Minibinder variants against a polar amino acid uptake protein

The target is the periplasmic substrate-binding protein of a polar amino acid uptake family ABC transporter from Alphaproteobacteria, or possibly one domain of it.

Target sequence: MINLKALALAAGIAFTGSVAYAQTLDCGTDTLCRVKAAGVLKIGTKDDYVPWSYRAADGSFKGMEVDIGNKIAKVLGVKTEFVKVNSANRFEFLAQGQIDLMIASASDTAERRKIVTFVHPNYYSSGYTVFLPAAVKATQWSEISGQTVCAVQGAWYNKPAQEQFGIKVLAFPGTAETEAAMTQGRCIGLLEDDNEINVRLSDPKWAGYQMPLPIQADTPWGMAVRQADQSSPFYYFVAGVISEMHRDGTLLDLEKANGIKNSAFLIRMHDALKDHIN

Starting design, a helical minibinder of 91 residues: MLRANLLISYYNEMQEILKKSKGNIDKESLLDLKYLINVTYATKASIEITGSDYEKEMAKNIIEQIDTLIDASPILKALAQDKYDELAKKI

Predicted structure:
């Protein structure tokens, strides 16, 4: 049974003036109640993943995932606090209560569902492939078998790609470290999400590079909450907001605002959902 | 498979809210139904777009039950047509 009544009660609890219990309300394990009482939503996101989530020159968080988080907090009537996470630690930060919500480019896989609750619907999607120098003449994965690629630690495809294609993976804490390692000659290229590679290919800094191999295993991205928030008022609030953002085209607008070509996943979700309101 | 279970959960909760309201819905329940309608339609679309043929087949029965429930309920039908604000004014 979905406890959406607790969601409405937490958001709209009327306080009697004679007792002022609003400030002493015990929320227990109700994350939505606690977030409302604190006036802040703690969101784990990356700080080096342009243009989805990164730090601008002034140190503020920017990107499409930051915009999603700000929209959710605005609907709830609270401020945002963005907390840096990476692919290796983001699930632990959630489990330990350092963040309430994770929006950190996390592919929604069966293995990961064992340790966190992904919010459905997913807010994005990507496959994986390799970012290679243009001088590398390969068009099939078999042509790079035995070669070493750099990847972000904790990316779900690192192990499957090694097993399936016979490549070696050097794993690093973040995107900047993988780029540095590649330019230092430690690997022939980057094993990465195809949408991130497309963003790099539009940047003149990377003009001598390519994405020549077939894209693998398109997998949706999910926001995540703690396992204990499964079927909670907080889960359904976040799920409801992201569903509305698919339906009304907000996610497509956020791609555009961040210089991202509208993805097939978001177009299809929007097209499917806009018809049901009529 | 997992997403079909979500649809079952949404279906049951919508029915429970409607049953408790007995035709006289309050603003809290109306907001709950709005979010349930939103997640229901988004989950249906997600299964259609990213689901395997097997997952789509597994969800077929609950999708049909949900569509029947929405068509039979004036409140759910209005929420599916994005008429929350109109309904909320009447309360």
């Amino acid at each position: 049974m979905i406890n959406l009544k607790a969601l409405a009660l937490a958001a709209g609890i009327a306080f009697t003036g004679s007792v002022a219990y609003a400030q002493t309300l015990d929320c227990g394990t109700d994350t939505l109640c606690r977030v409302k009482a604190a006036g802040v939503l703690k969101i784990g996101t990356k700080d080096d993943y342009v243009p989805w989530s990164y730090r601008a020159a002034d140190g503020s968080f920017k990107g499409m995932e930051v915009d999603i988080g700000n929209k959710i907090a605005k609907v709830l009537g609270v401020k945002t606090e963005f907390v840096k996470v990476n692919s290796a630690n983001r699930f632990e930060f959630l489990a330990q209560g350092q963040i309430d919500l994770m929006i950190a480019s996390a592919s929604d896989t069966a293995e990961r569902r064992k340790i966190v609750t992904f919010v459905h619907p997913n807010y994005y999607s990507s496959g994986y492939t390799v970012f290679l120098p243009a001088a590398v003449k390969a068009t099939q994965w078999s042509e790079i078998s035995g070669q070493t690629v750099c990847a972000v630690q904790g990316a779900w495809y690192n192990k499957p790609a090694q097993e399936q294609f016979g490549i070696k993976v050097l794993a690093f804490p973040g995107t900047a470290e993988t780029e540095a390692a590649m330019t230092q000659g430690r690997c022939i290229g980057l094993l990465e999400d195809d949408n991130e590679i497309n963003v790099r290919l539009s940047d003149p800094k990377w003009a001598g590079y390519q994405m020549p191999l077939p894209i693998q295993a398109d997998t949706p991205w999910g926001m995540a909450v703690r396992q204990a928030d499964q079927s909670s008022p907080f889960y359904y609030f976040v799920a409801g907001v992201i569903s509305e953002m698919h339906r009304d085209g907000t996610l497509l607008d956020l791609e555009k605002a961040n210089g991202i070509k509208n993805s097939a996943f978001l177009i299809r979700m929007h097209d499917a959902l806009k018809d049901h309101i009529n | 498979m997992l997403r079909a279970n979500l649809l079952i959960s949404y279906y049951n909760e919508m029915q429970e809210i409607l049953k408790k309201s007995k035709g006289n819905i309050d603003k809290e329940s109306l907001l709950d139904l709005k979010y349930l309608i939103n997640v229901t339609y988004a989950t249906k679309a997600s299964i259609e777009i990213t689901g395997s043929d097997y997952e789509k087949e597994m969800a077929k029965n609950i999708i049909e039950q949900i569509d029947t429930l929405i068509d039979a309920s004036p409140i759910l039908k209005a929420l599916a047509q994005d008429k929350y604000d109109e309904l909320a004014k009447k309360i």

The site on the target is largely helical. It includes R113, the stretch from P233 to E244 and a patch around F265, M269 and L273, along with loops carrying H120 to N122 and H276 to N278.

Every structure and binding effect described here is computed, not measured. Each variant is made from, and compared with, the working design, meaning the best design up to that point. All mutations are in the binder.

1. What does A to G at position 80 do? This alanine in helix 4 only grazes target H276 and I277. Prediction: The variant ranks about level, and the working design stays. Glycine makes the same faint contacts, which suggests that the methyl group adds little at this edge of the site.

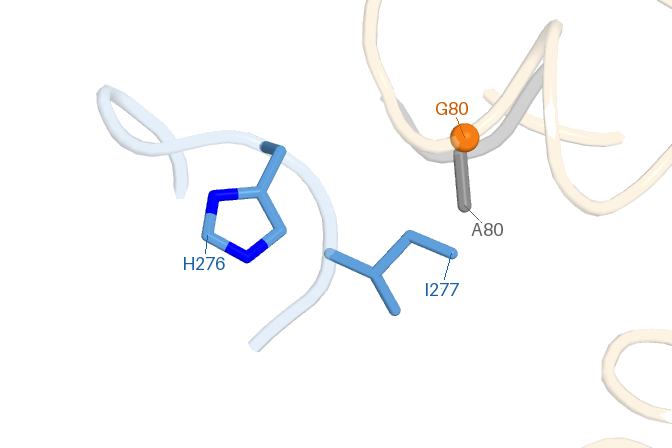
A to G at position 80 with target H276 and I277, showing the old side chain in gray, the new one in orange and target residues in blue. In every panel, a dashed line is a polar contact in that particular model; some don't hold up in repeat predictions, and the text doesn't count them.

2. Y10 in binder helix 1 rests against target Y236. How does Y to F at position 10 fare? Prediction: The mutation is expected to hurt binding and is dropped. The variant cannot be placed reliably on the target. Phenylalanine lacks only the hydroxyl of tyrosine, so a polar group may be useful here.

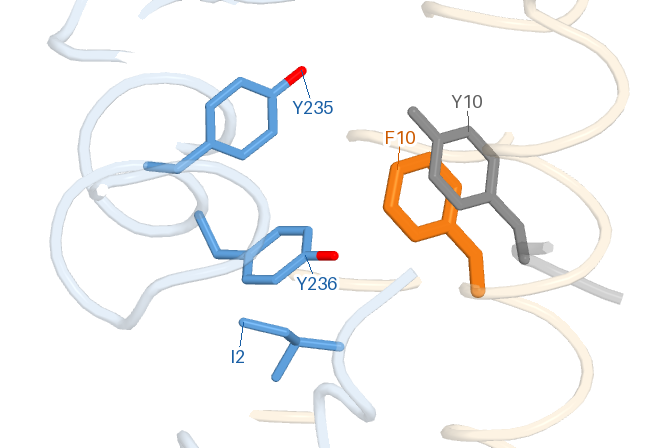
Y to F at position 10, with target I2, Y235 and Y236.

3. What follows from N to A at position 38? The asparagine, in helix 2, brushes target G240, S243, E244 and R247. Prediction: Predicted affinity rises, and this becomes the working design. A38 settles against target E244 and the binder shifts. Binder Y54 and Q65 reach the target, while R3, L6 and Y10 lose contacts. A small, helix-favoring side chain may let helix 2 seat more comfortably.

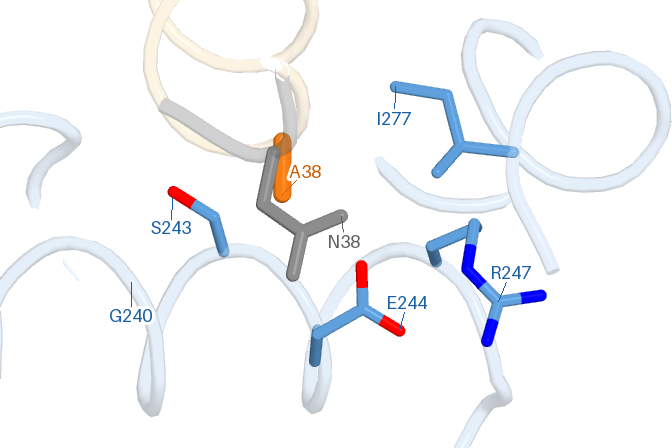
N to A at position 38, with target G240, S243, E244 and R247.

4. E55 in binder helix 3 lies against target H120. What is the effect of E to P at position 55? Prediction: Computed binding is about the same, so E55 stays. Proline has no lasting contact with the target, but binder N61 and Q65 gain hydrogen bonds to target S231, which may offset the loss.

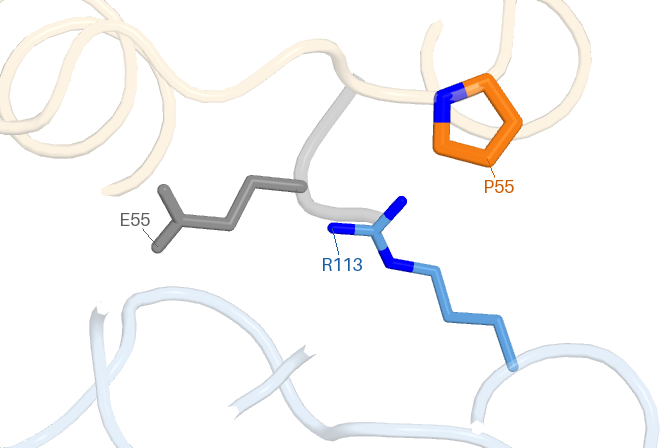
E to P at position 55, with target R113 and the old binder laid onto the new pose.

5. What happens with L to R at position 36 plus A to L at position 45? In helix 2, L36 touches target Y236, and A45 meets target M269 and L273. Prediction: The pair ranks lower and is set aside. No dependable pose emerges. Either a charge at a nonpolar contact or added bulk at position 45 could be responsible.

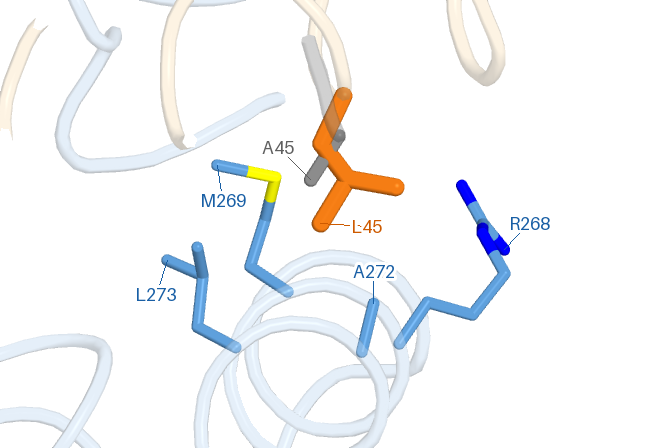
A to L at position 45, with target R268, M269, A272 and L273.

6. How do N to F at position 12 and Y to Q at position 54 fare together? N12 in helix 1 has no persistent target contact, while Y54 in helix 3 leans on target R113 and H120. Prediction: The variant comes out far behind in the prediction, and neither mutation is kept. Its placement is uncertain. Losing the ring at position 54 is a plausible cause, but the new phenylalanine may also contribute.

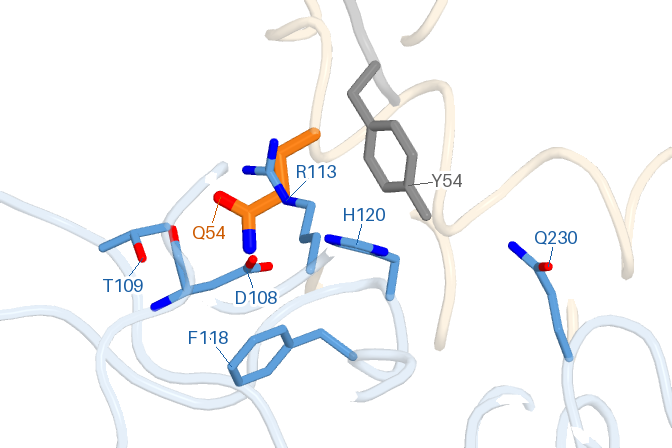
Y to Q at position 54, laid onto the earlier design's pose, with target residues including R113, F118 and H120.

7. A42 in binder helix 2 sits among target P121, S243 and L273. What does A to R at position 42 do? Prediction: Predicted affinity falls sharply, and alanine stays. There is no trustworthy pose to inspect, but a space that suits a methyl group probably cannot hold a long, charged side chain.

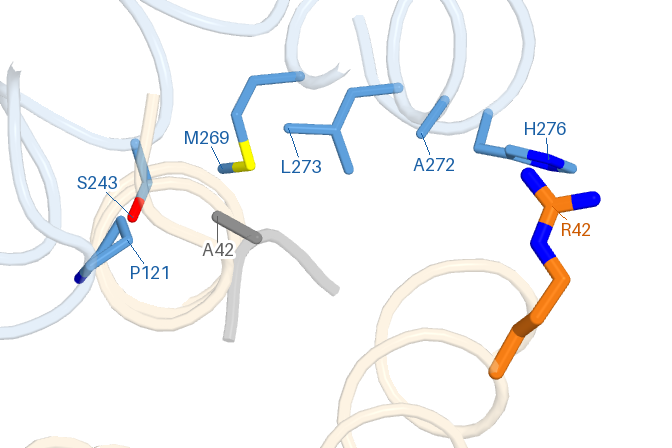
A to R at position 42, laid onto the earlier design's pose, with target residues including P121, S243 and L273.

8. What comes of D to M at position 32? This aspartate in helix 2 makes no consistent target contact in the working design. Prediction: The mutation is predicted to improve binding greatly and is carried forward. M32 lies against target P233, Y236 and F237, a nonpolar and aromatic surface that likely suits flexible methionine better than a carboxylate. The pose shifts, restoring contacts for binder R3, L6 and Y10 at the expense of some made by S46, I49 and Y54.

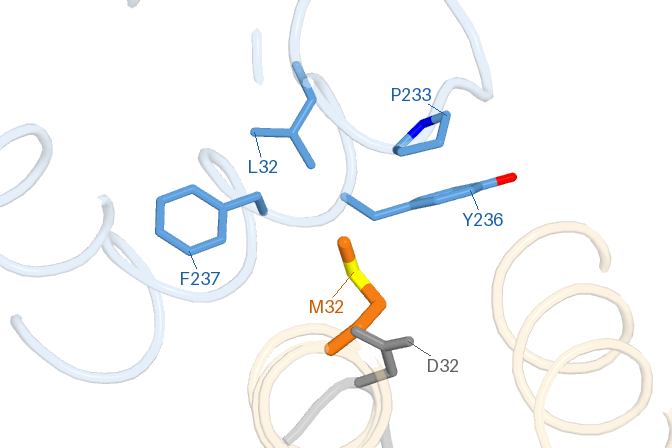
D to M at position 32, with target L32, P233, Y236 and F237.

9. What about M to E at position 32 with Y to N at position 35? M32 covers the surface just described, and Y35, one turn along helix 2, spans target V75, F237, G240, V241 and E244. Prediction: The variant ranks far lower, leaving the working design unchanged. In a shifted pose, E32 only skims target Y236 and N35 retains just target G240. Lost hydrophobic coverage is the likely cause, though the share of each mutation is unknown.

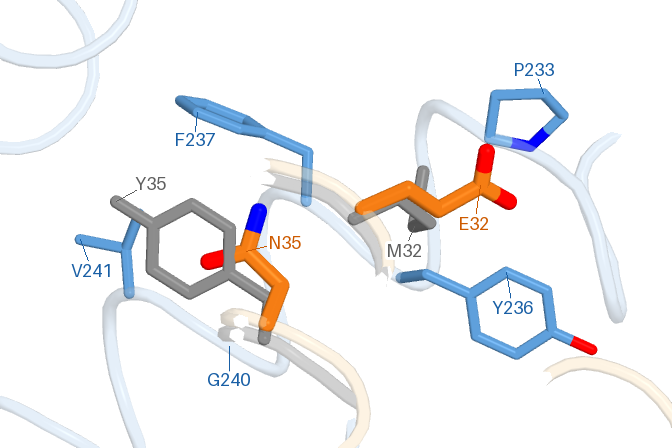
M to E at position 32 and Y to N at position 35, with target P233, Y236, F237, G240 and V241 and the old binder laid onto the new pose.

10. What about L to S at position 6 with V to A at position 39? L6 in helix 1 touches target H120, and V39 in helix 2 touches target A239. Prediction: The pair is expected to help binding, and both mutations enter the working design. S6 keeps its contact and adds hydrogen bonds to target H120 and Y235, while A39 still meets target A239. Binder M1 and R3 engage target R113, although M32 and Y35 give up some packing. The gain could come from the polar bonds, an easier fit at position 39, or both.

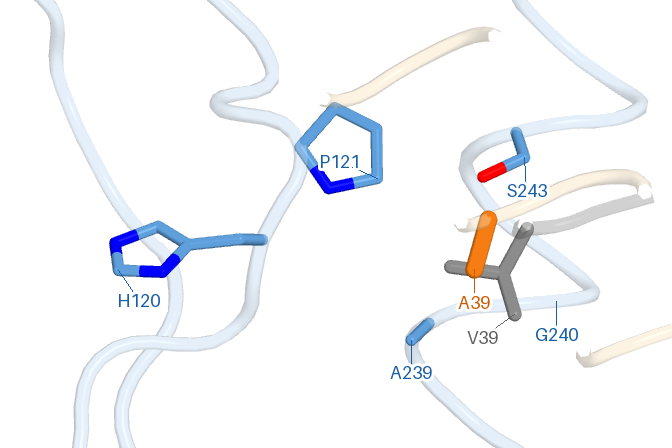
V to A at position 39, with target H120, P121, A239, G240 and S243.

11. How does the binder respond to R to K at position 3 and S to L at position 6? In helix 1, R3 lies against target R113 and H120 and hydrogen-bonds to target N122, while S6 bonds to target H120 and Y235. Prediction: Modelled affinity falls steeply, and the pair is discarded. The binder moves, and neither new residue holds a target contact. The polar bonds may have anchored helix 1, but the two mutations cannot be judged separately.

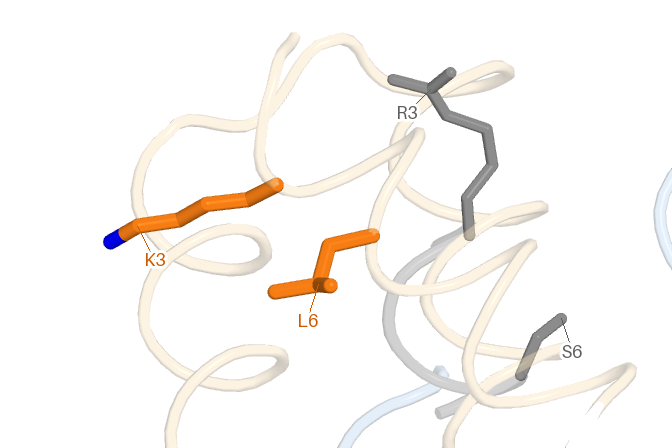
R to K at position 3 and S to L at position 6, with the old binder laid onto the new pose and no target residue near enough to draw.

12. Binder A39 faces target A239 from helix 2. What is the result of A to K at position 39? Prediction: The mutation is predicted to impair binding severely, so A39 remains. Lysine touches target Y236, A239 and G240 and hydrogen-bonds to the Y236 backbone, yet binder Y35 loses target F237 and V241. The long side chain seems to disrupt neighboring packing that is worth more than its own contacts.

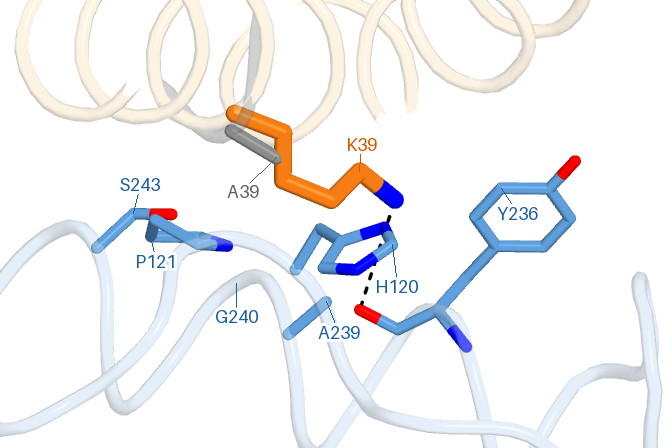
A to K at position 39, with target residues including Y236, A239 and G240.

13. What does L to I at position 2 do? This leucine, in the binder's opening loop, makes only glancing contact with target R113. Prediction: The variant ranks much lower and is not kept. I2 rests against target R113, but the pose changes, with binder M1 and R3 losing interactions with that arginine and S6 losing its packing against target H120. Branching close to the backbone may disturb how the start of the chain lies.

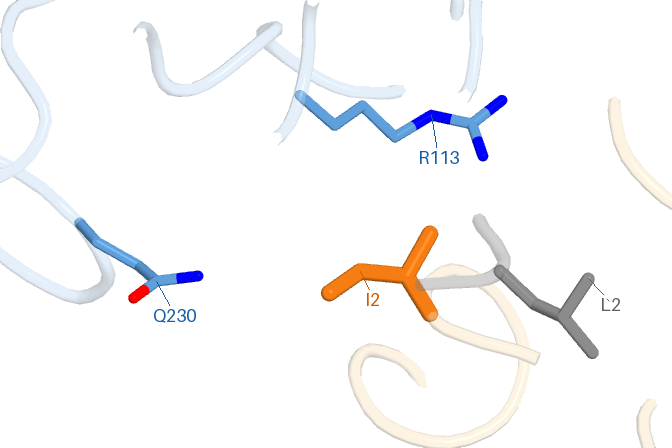
L to I at position 2, with target R113 and Q230.

14. Q81 in binder helix 4 just reaches target I277. How does Q to V at position 81 fare? Prediction: Expected binding hardly changes, and glutamine stays. Valine only brushes target I277 and N278, so this position appears peripheral.

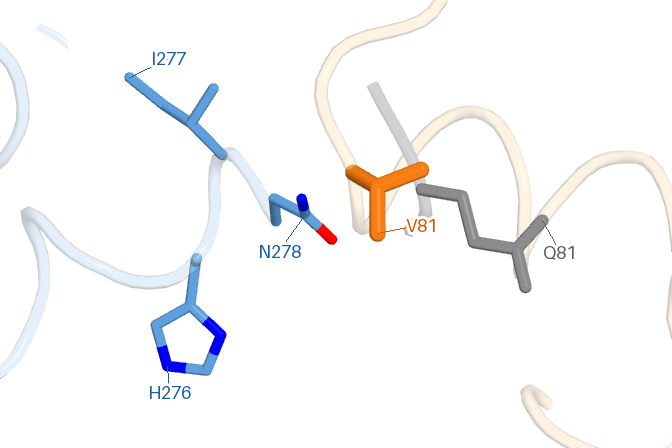
Q to V at position 81, with target H276, I277 and N278.

15. What follows from I to L at position 37? This helix 2 isoleucine has no regular contact with the target. Prediction: The variant comes out behind in the prediction, and I37 is retained. Leucine makes no regular contact either, yet binder M1 and R3 lose interactions with target R113, and R3 loses its bond to target N122. Contacts at position 37 do not explain this; altered packing within the binder is one possibility.

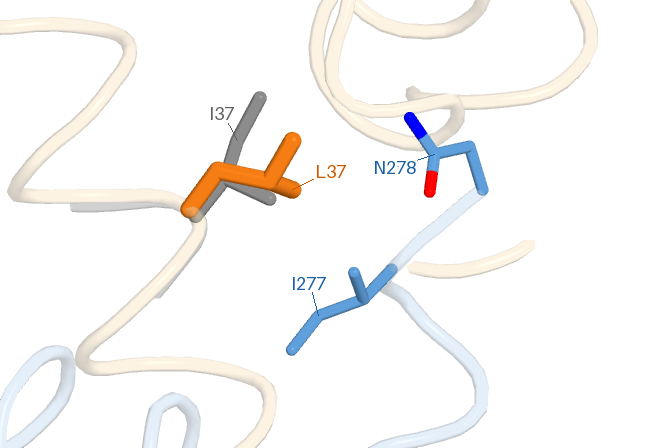
I to L at position 37, with target I277 and N278.

16. What is the effect of Y to N at position 10? This helix 1 tyrosine now lies against target Y235 and Y236 and hydrogen-bonds to target Y235 and the H120 backbone. Prediction: The two designs rank about equally, so tyrosine stays. N10 only grazes target Y236, while the backbone of binder S9 gains a hydrogen bond to that residue. Taken with the phenylalanine variant, made in an earlier design, this hints that polarity matters more here than the ring.

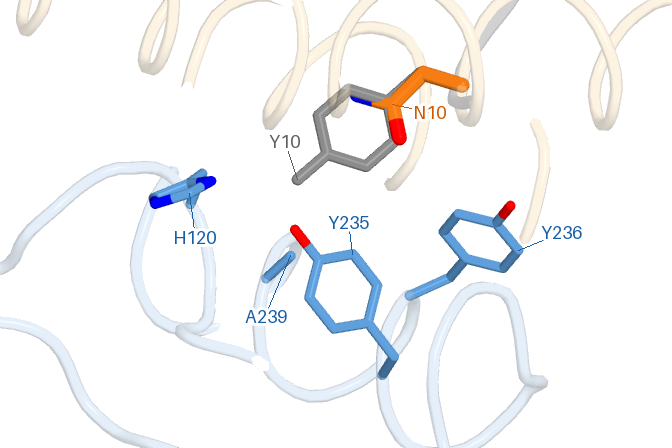
Y to N at position 10, with target H120, Y235, Y236 and A239.

17. E13 in binder helix 1 leans on target Y236. What comes of E to G at position 13? Prediction: The mutation is expected to hurt binding badly and is left out. Glycine loses the contact, the pose shifts, and binder M1 and R3 lose interactions too. Glycine favors flexibility, so it may loosen helix 1 as well as remove a contact surface.

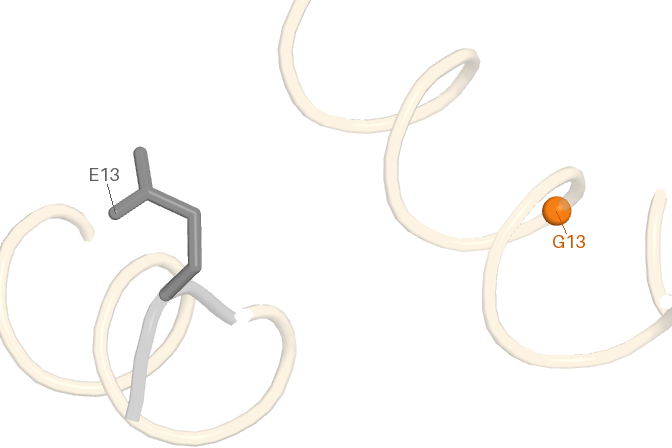
E to G at position 13, with the old binder laid onto the new pose and no target residue near enough to draw.

The best design overall is variant 10, which ranks far above the start and has a confidently predicted interface. It carries L to S at position 6, D to M at position 32, N to A at position 38 and V to A at position 39.

Final sequence: MLRANSLISYYNEMQEILKKSKGNIDKESLLMLKYLIAATYATKASIEITGSDYEKEMAKNIIEQIDTLIDASPILKALAQDKYDELAKKI

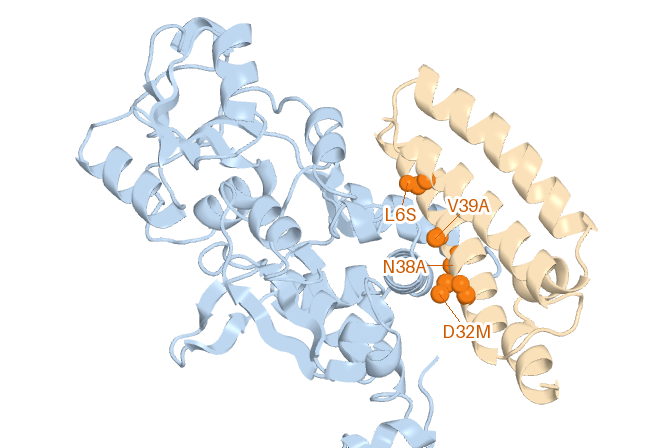
The whole final complex, with the target in pale blue, the binder in pale orange and side chains that differ from the start as orange spheres.

The predictions favor a binder whose helix 2 offers this target a mostly nonpolar face, with large and small side chains in the appropriate places. The larger ones, M32, Y35 and L36, cover target Y236, F237, G240 and V241, and methionine at position 32 gives the clearest single gain. Alanine suits positions 38 and 42. It also appears to suit 39 and 45, although part or all of the evidence there comes from paired mutations. Binder I49 and T50 extend the face to target F265 but are not varied.

On helix 1, the predictions favor side chains that can hydrogen-bond. Binder R3 and S6 engage target H120, N122 and Y235, though neither is tested alone. Position 10 accepts tyrosine or asparagine, and E13 against target Y236 is strongly preferred to glycine. Elsewhere, binder positions 55, 80 and 81 tolerate the mutations tried without benefiting.

The predictions disfavor long, charged side chains at positions 39 and 42, and polar replacements at 32 and 35 together. They also warn against assuming that similar residues are interchangeable, since isoleucine at position 2, phenylalanine at 10 and leucine at 37 each lower predicted affinity.